Q: Which residue stands out at this site?

A: A methionine on a helix of the target, where the starting binder's framework and its CDR3 loop both make contact. The target is a bacterial toxin 43 domain-containing protein from Duganella guangzhouensis, possibly just one domain of it, and the binder is a nanobody. Nothing here is measured: the structures and outcomes are all computed predictions.

Q: The target sequence is: MGQLPSALPGKALCLRQRTSGPVAGVIGITDTSSVAALKNYFPRGGVEFVYAPKNNRLAAGKPRRHVQLCGSTHQQLAASIKATPNSVLVGGTLSRDATGALLTSEQSGHYGDKWTPVIRIQFTIWLMARTGLPVIHYYEEQP

The starting nanobody is: QVQLQESGGGLVQAGGSLRLSCAASGNISDFRNIGWYRQAPGKEREFVAAILGSGDTYYADSVKGRFTISRDNAKNTVYLQMNSLKPEDTAVYYCASILTLYWGQGTQVTVSS

A model of the two together, with the target as the first chain:
Amino acid sequence: MGQLPSALPGKALCLRQRTSGPVAGVIGITDTSSVAALKNYFPRGGVEFVYAPKNNRLAAGKPRRHVQLCGSTHQQLAASIKATPNSVLVGGTLSRDATGALLTSEQSGHYGDKWTPVIRIQFTIWLMARTGLPVIHYYEEQP
Amino acid sequence: QVQLQESGGGLVQAGGSLRLSCAASGNISDFRNIGWYRQAPGKEREFVAAILGSGDTYYADSVKGRFTISRDNAKNTVYLQMNSLKPEDTAVYYCASILTLYWGQGTQVTVSS
Repeated sequence: MGQLPSALPGKALCLRQRTSGPVAGVIGITDTSSVAALKNYFPRGGVEFVYAPKNNRLAAGKPRRHVQLCGSTHQQLAASIKATPNSVLVGGTLSRDATGALLTSEQSGHYGDKWTPVIRIQFTIWLMARTGLPVIHYYEEQP
Repeated sequence: QVQLQESGGGLVQAGGSLRLSCAASGNISDFRNIGWYRQAPGKEREFVAAILGSGDTYYADSVKGRFTISRDNAKNTVYLQMNSLKPEDTAVYYCASILTLYWGQGTQVTVSS
């Protein structure tokens, strides 16, 4: 039995997160994973992502209803990521432009404030090296 | 703003080598973290290699082991040494600061079989 047989219809049960496997609708990228799903992903209007800098983990997408996940999309992505305990998480949005480049931002209510210049460079370089795609990363300069 | 100029492209037979240069002028404050990118006709632009101000280097899987990125700070220049060239390396090559990605004219590399 690798899958729950069903989710309860309409139930908004908020369980403590700790998924044991992949979350439907979420693309996970690590230092060792395949990147094919992300390279073939062209979402309309973009999707949200969460990134864990300490061990280079990315979760992006639109999580489908799951009995173990609740909260905002970024919170659900954070729950699905297997980051090192107590690590900082950052979040934003991700889409593709017409040339195929990855467009990313730091727009996140819960995870937007933890971006630093160091994390920004690490994220951009890591994502480009893993996917082979240019990454255009939008952020606001801080005084 | 930093101004970057690519050079060193040309025609080379498969198995050959070329060295591309990315020379900086103007406001060089953004010359710390530089990437090389390429675009073949009819294909998406792709990442090739990067060098950070720390000296750390990164490569796309398709070029790892064949290409080497390096920096000469005295000349404000980043190089891409391309060895064991293949026809699929044929593209216009661009350099840019990692976070700004302002694309110039690039330098054409053509690898014949």

How do they fit together?

A: Numbering runs sequentially along each chain, without an antibody scheme. The methionine is the target's Met128, touched by the binder's Tyr37, Phe47 and Ile98. The binder's CDR2 lies against the target's helical Ile121 and Ile125, while CDR3 spans the helix and a neighboring strand. Each design is compared with the parent sequence, meaning the best one so far.

Q: If we swap in L101P, does the binder hold onto the target any differently?

A: Yes, it is predicted to hold on better. This CDR3 position rests against the target's strand residue Ile136 as either leucine or proline, so the contacts don't explain the gain. Proline restricts the backbone, which may help set the loop's shape. L101P joins the parent sequence.

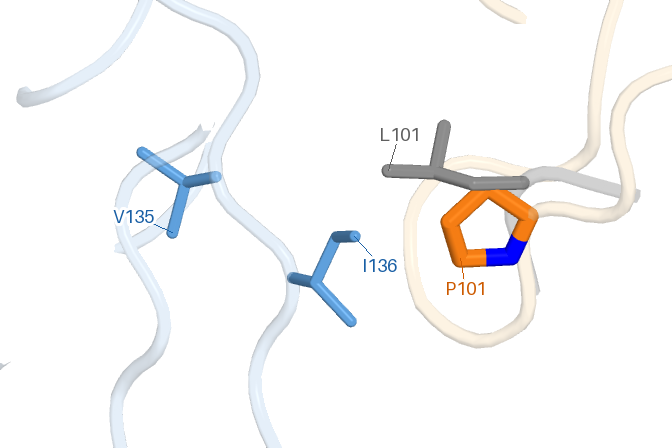
L101P near the target's Val135 and Ile136, with the old side chain in gray, the new one in orange and target residues in blue. Here and below, any dashes link polar atoms that lie close in one sampled model; the text counts only contacts that most of the models share.

Q: If the I98M design were made, would it lose its grip?

A: Yes, its predicted grip would loosen sharply. Ile98, in CDR3, sits against the target's Thr124, Ile125 and Met128. Methionine keeps the latter two, and the binder's Leu52 slips off Ile125, although its Arg45 gains a backbone hydrogen bond to the target's Thr99. A long, flexible side chain may fit this helix face less well than a compact, branched one. Ile98 stays.

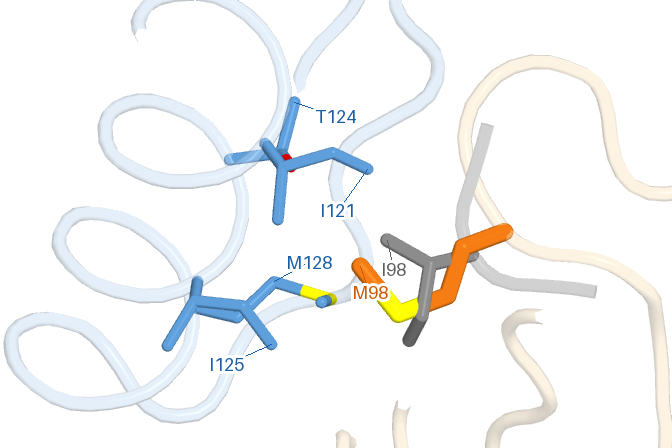
I98M with the target's Ile121, Thr124, Ile125 and Met128.

Q: How would A50I change the interaction?

A: It would weaken it greatly, according to the prediction. Ala50, in CDR2, only grazes the target's Ile125. Isoleucine reaches Met128 instead, while the binder's Ile98 loses contact with the target's Thr124. The added bulk probably disturbs the neighboring packing, and the mutation is dropped.

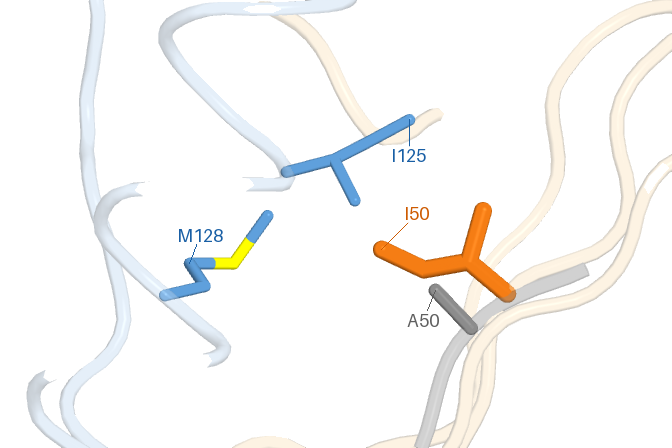
A50I with the target's Ile125 and Met128.

Q: Would A50L be a gain or a loss for binding?

A: A large predicted loss. Alanine lies just within reach of the target's Ile125, but with leucine the complex has no reliable arrangement, so there are no new contacts to interpret. Together with isoleucine, this suggests there is little room here. Ala50 remains.

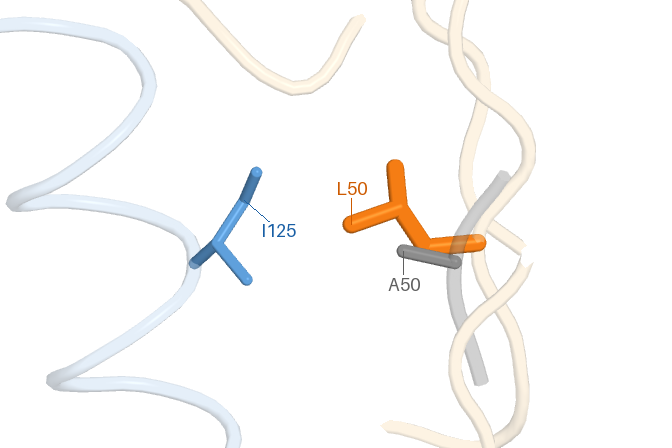
A50L beside the target's Ile125.

Q: Relative to the parent sequence, is P101V a tighter or a looser binder?

A: Neither; the predicted affinity is about the same. Proline touches the target's Ile136, whereas valine makes no consistent contact with the target. That contact therefore seems dispensable, and valine's branched side chain may also restrain the loop. The parent sequence keeps proline.

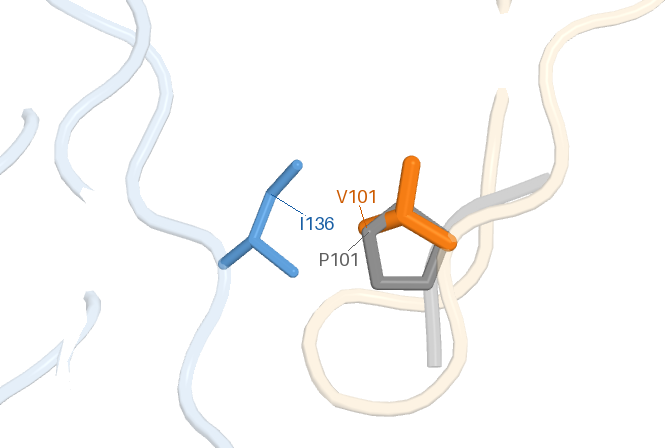
P101V near the target's Ile136.

Q: Does Y58V leave binding increased, decreased or unchanged?

A: Essentially unchanged in the prediction. Tyr58, in CDR2, leans on the target's Ile125, and valine does too, though the binder's Glu44 loses touch with the target's Thr99. The aromatic ring and hydroxyl appear unnecessary for covering this hydrophobic spot. With no gain, Tyr58 stays.

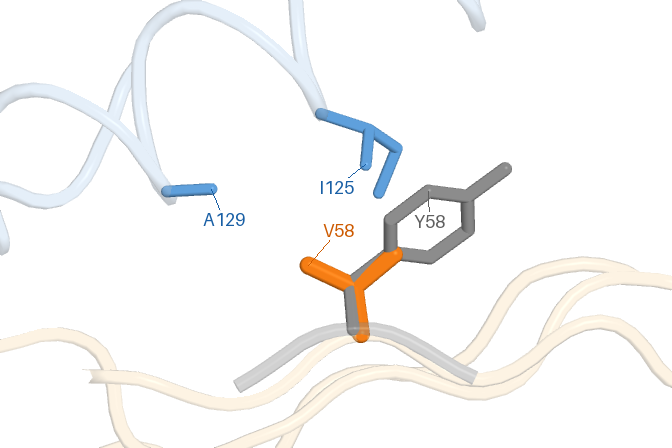
Y58V with the target's Ile125 and Ala129.

Q: With L99T swapped in, does the binder hold on any differently?

A: Yes, it is predicted to lose much of its hold. In the parent sequence, Leu99 of CDR3 nestles against the target's Arg120, Ile121 and Tyr139. Threonine merely brushes Ile121 and His137, and the binder's Phe47 no longer packs against the target's Gly132. Being shorter and more polar, threonine probably cannot fill the space between these side chains. Leu99 is kept.

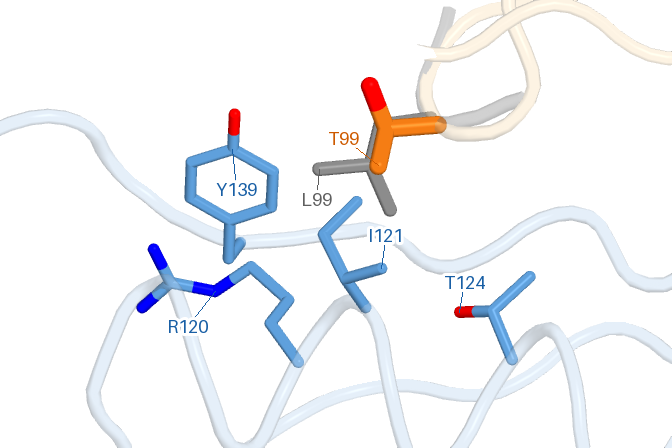
L99T with the target's Arg120, Ile121, Thr124 and Tyr139.

Q: Would a Y58L design lose its grip?

A: Yes, its grip is expected to loosen greatly. Tyrosine's contact with the target's Ile125 gives way to a complex that cannot be placed with confidence, so contacts offer no explanation. Since valine is tolerated, hydrophobic character alone seems insufficient, and shape may matter. The parent sequence is unchanged.

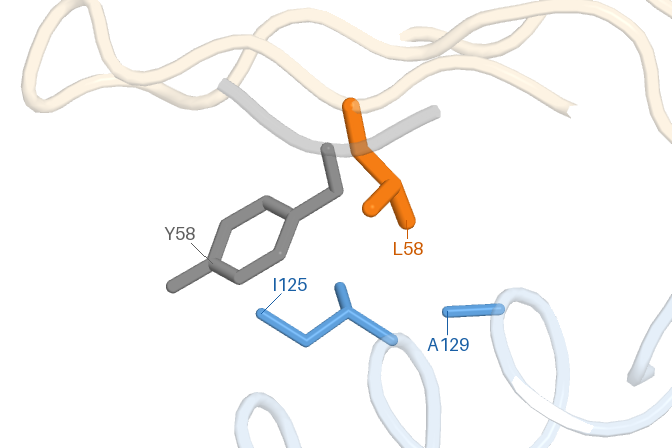
Y58L with the target's Ile125 and Ala129.

Q: How would L99F change the interaction?

A: The prediction is that it would weaken it, though less severely than threonine. Phenylalanine keeps the target's Arg120 and Ile121 but trades Tyr139 for Thr124, which the binder's Ile98 no longer touches. The ring may be too broad to sit as leucine does. Both replacements lose Tyr139, hinting that this contact matters, and leucine stays.

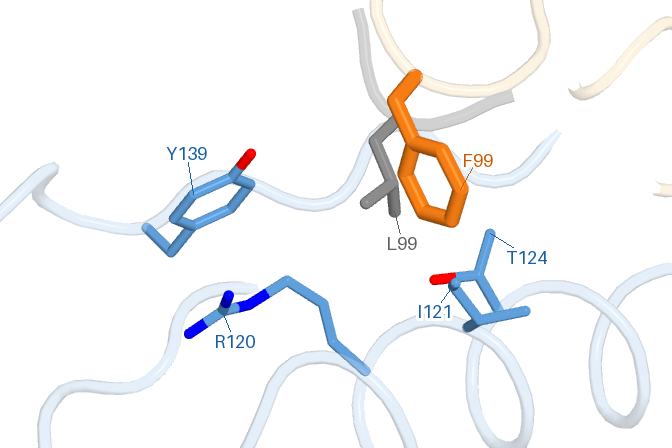
L99F with the target's Arg120, Ile121, Thr124 and Tyr139.

Q: Would I98L be a gain or a loss?

A: Neither one, as modelled. Leucine keeps the target's Ile125 but gives up Thr124 and Met128, while the binder's Leu99 gains a backbone hydrogen bond to the target's His137 that may compensate. Losing Thr124 is thus unlikely to explain methionine's result by itself; a branched side chain may matter more. The parent sequence retains Ile98.

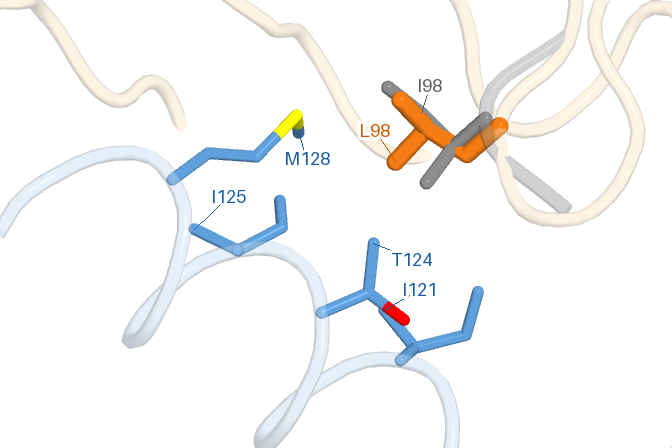
I98L with the target's Ile121, Thr124, Ile125 and Met128.

Q: Is N33D tighter or looser than the parent sequence?

A: Neither; its computed affinity roughly matches. Asn33, in CDR1, touches the target's Ile121, as does aspartate. The two have nearly the same shape, and the added negative charge seems to matter little. Asn33 stays.

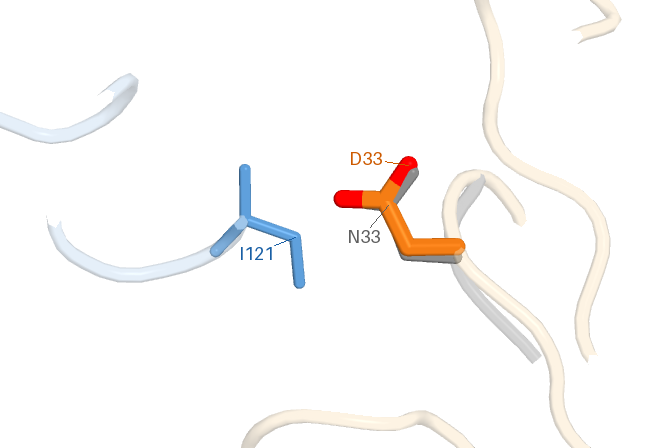
N33D beside the target's Ile121.

Q: Is binding increased, decreased or unchanged with N33L?

A: Predicted binding is greatly decreased. Leucine still touches the target's Ile121, but the binder's Leu99 loses its own contact with that residue. Although leucine is chemically a natural partner for isoleucine, its greater bulk may displace CDR3. The mutation is not carried forward.

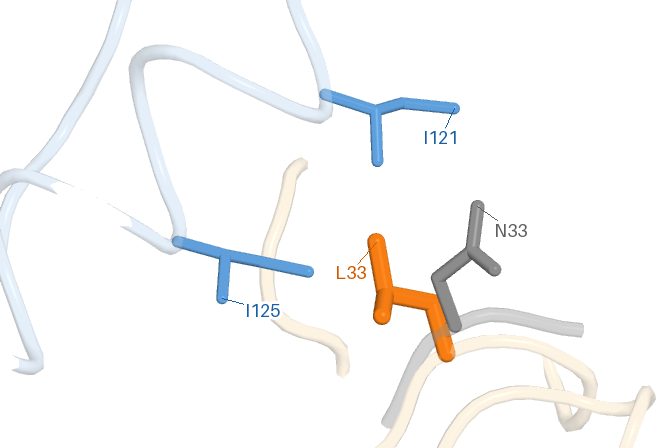
N33L with the target's Ile121 and Ile125.

Q: If we swap in Y59I, is the hold any different?

A: Yes, the modelled hold is weaker. Tyr59, in CDR2, only skims the target's Ala129, and isoleucine has no lasting contact with the target. So faint a contact hardly explains the loss; tyrosine may instead support the nanobody's own structure. It stays in the parent sequence.

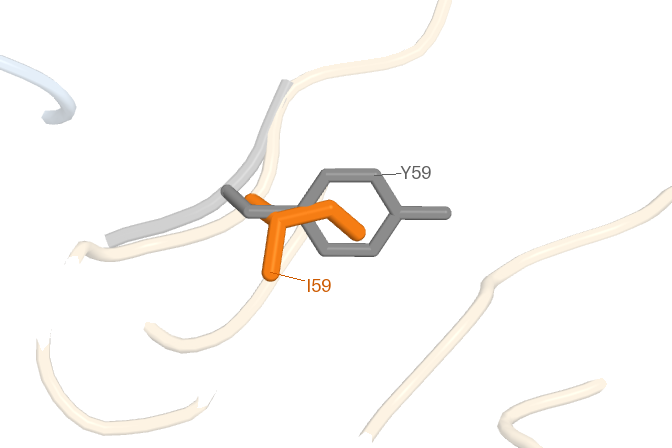
L-shaped close-up of Y59I, with no target residue near enough to be drawn.

Q: If L52H were made, would the binder lose its grip?

A: No, its predicted grip would tighten. Leu52, in CDR2, lies across the target's Ile121 and Ile125. Histidine keeps only Ile121, but the binder's Ala50 now settles against Ile125. The flat ring may let this part of CDR2 sit closer to the helix. L52H joins L101P in the parent sequence.

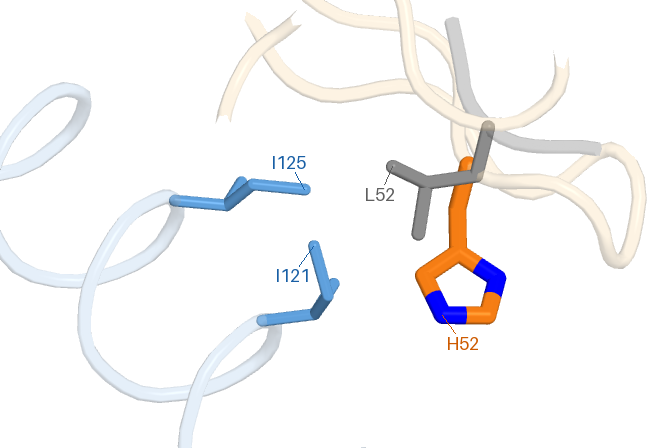
L52H with the target's Ile121 and Ile125.

Q: How would A50G change the interaction?

A: It is expected to weaken it greatly. In the new parent sequence, alanine's methyl group presses on the target's Ile125, whereas glycine scarcely reaches it. Removing the methyl probably leaves a gap and makes the backbone more flexible. With the larger side chains also faring badly in the earlier parent sequence, alanine appears to be the size that fits, and it stays.

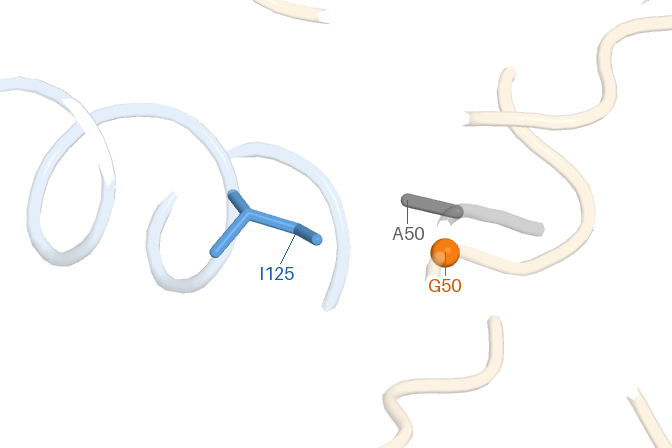
A50G beside the target's Ile125.

Q: Which design is best overall?

A: L101P+L52H, which is predicted to bind far better than the start, though confidence in its interface is only moderate. Its sequence is: QVQLQESGGGLVQAGGSLRLSCAASGNISDFRNIGWYRQAPGKEREFVAAIHGSGDTYYADSVKGRFTISRDNAKNTVYLQMNSLKPEDTAVYYCASILTPYWGQGTQVTVSS

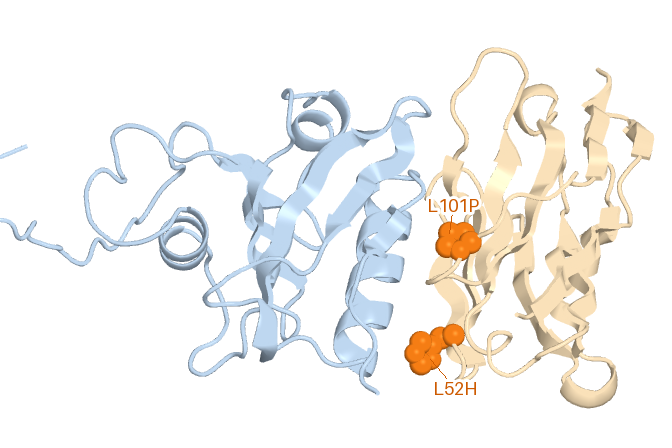
The whole final complex, with the target in pale blue, the binder in pale orange and the side chains that differ from the start as orange spheres.

Q: What does this target want from a binder?

A: The predictions favor closely fitted packing over the target's Ile121, Thr124, Ile125 and Met128. In the binder's CDR3, that means a branched hydrophobic residue at 98, isoleucine or leucine, and leucine at 99 reaching toward the target's Arg120 and Tyr139. Proline or valine suits 101, which has no steady target contact in the final design.

In CDR2, they favor alanine at 50, histidine at 52, tyrosine or valine at 58, and tyrosine at 59. Position 33 in CDR1 suits a small polar side chain, asparagine or aspartate.

The framework also contributes in the final model, although no mutation tests it. The binder's Tyr37, Arg45 and Phe47 together cover the target's Met128, Ala129 and Pro134. Phe47 forms a backbone hydrogen bond with the target's Gly132, and the binder's Glu44 forms a salt bridge with the target's Arg96.

The predictions argue against bulkier hydrophobic residues at 33 or 50, glycine at 50, leucine at 58, isoleucine at 59, methionine at 98, and threonine or phenylalanine at 99. On this largely hydrophobic surface, they favor side chains of the matching size and shape over simply adding hydrophobic bulk.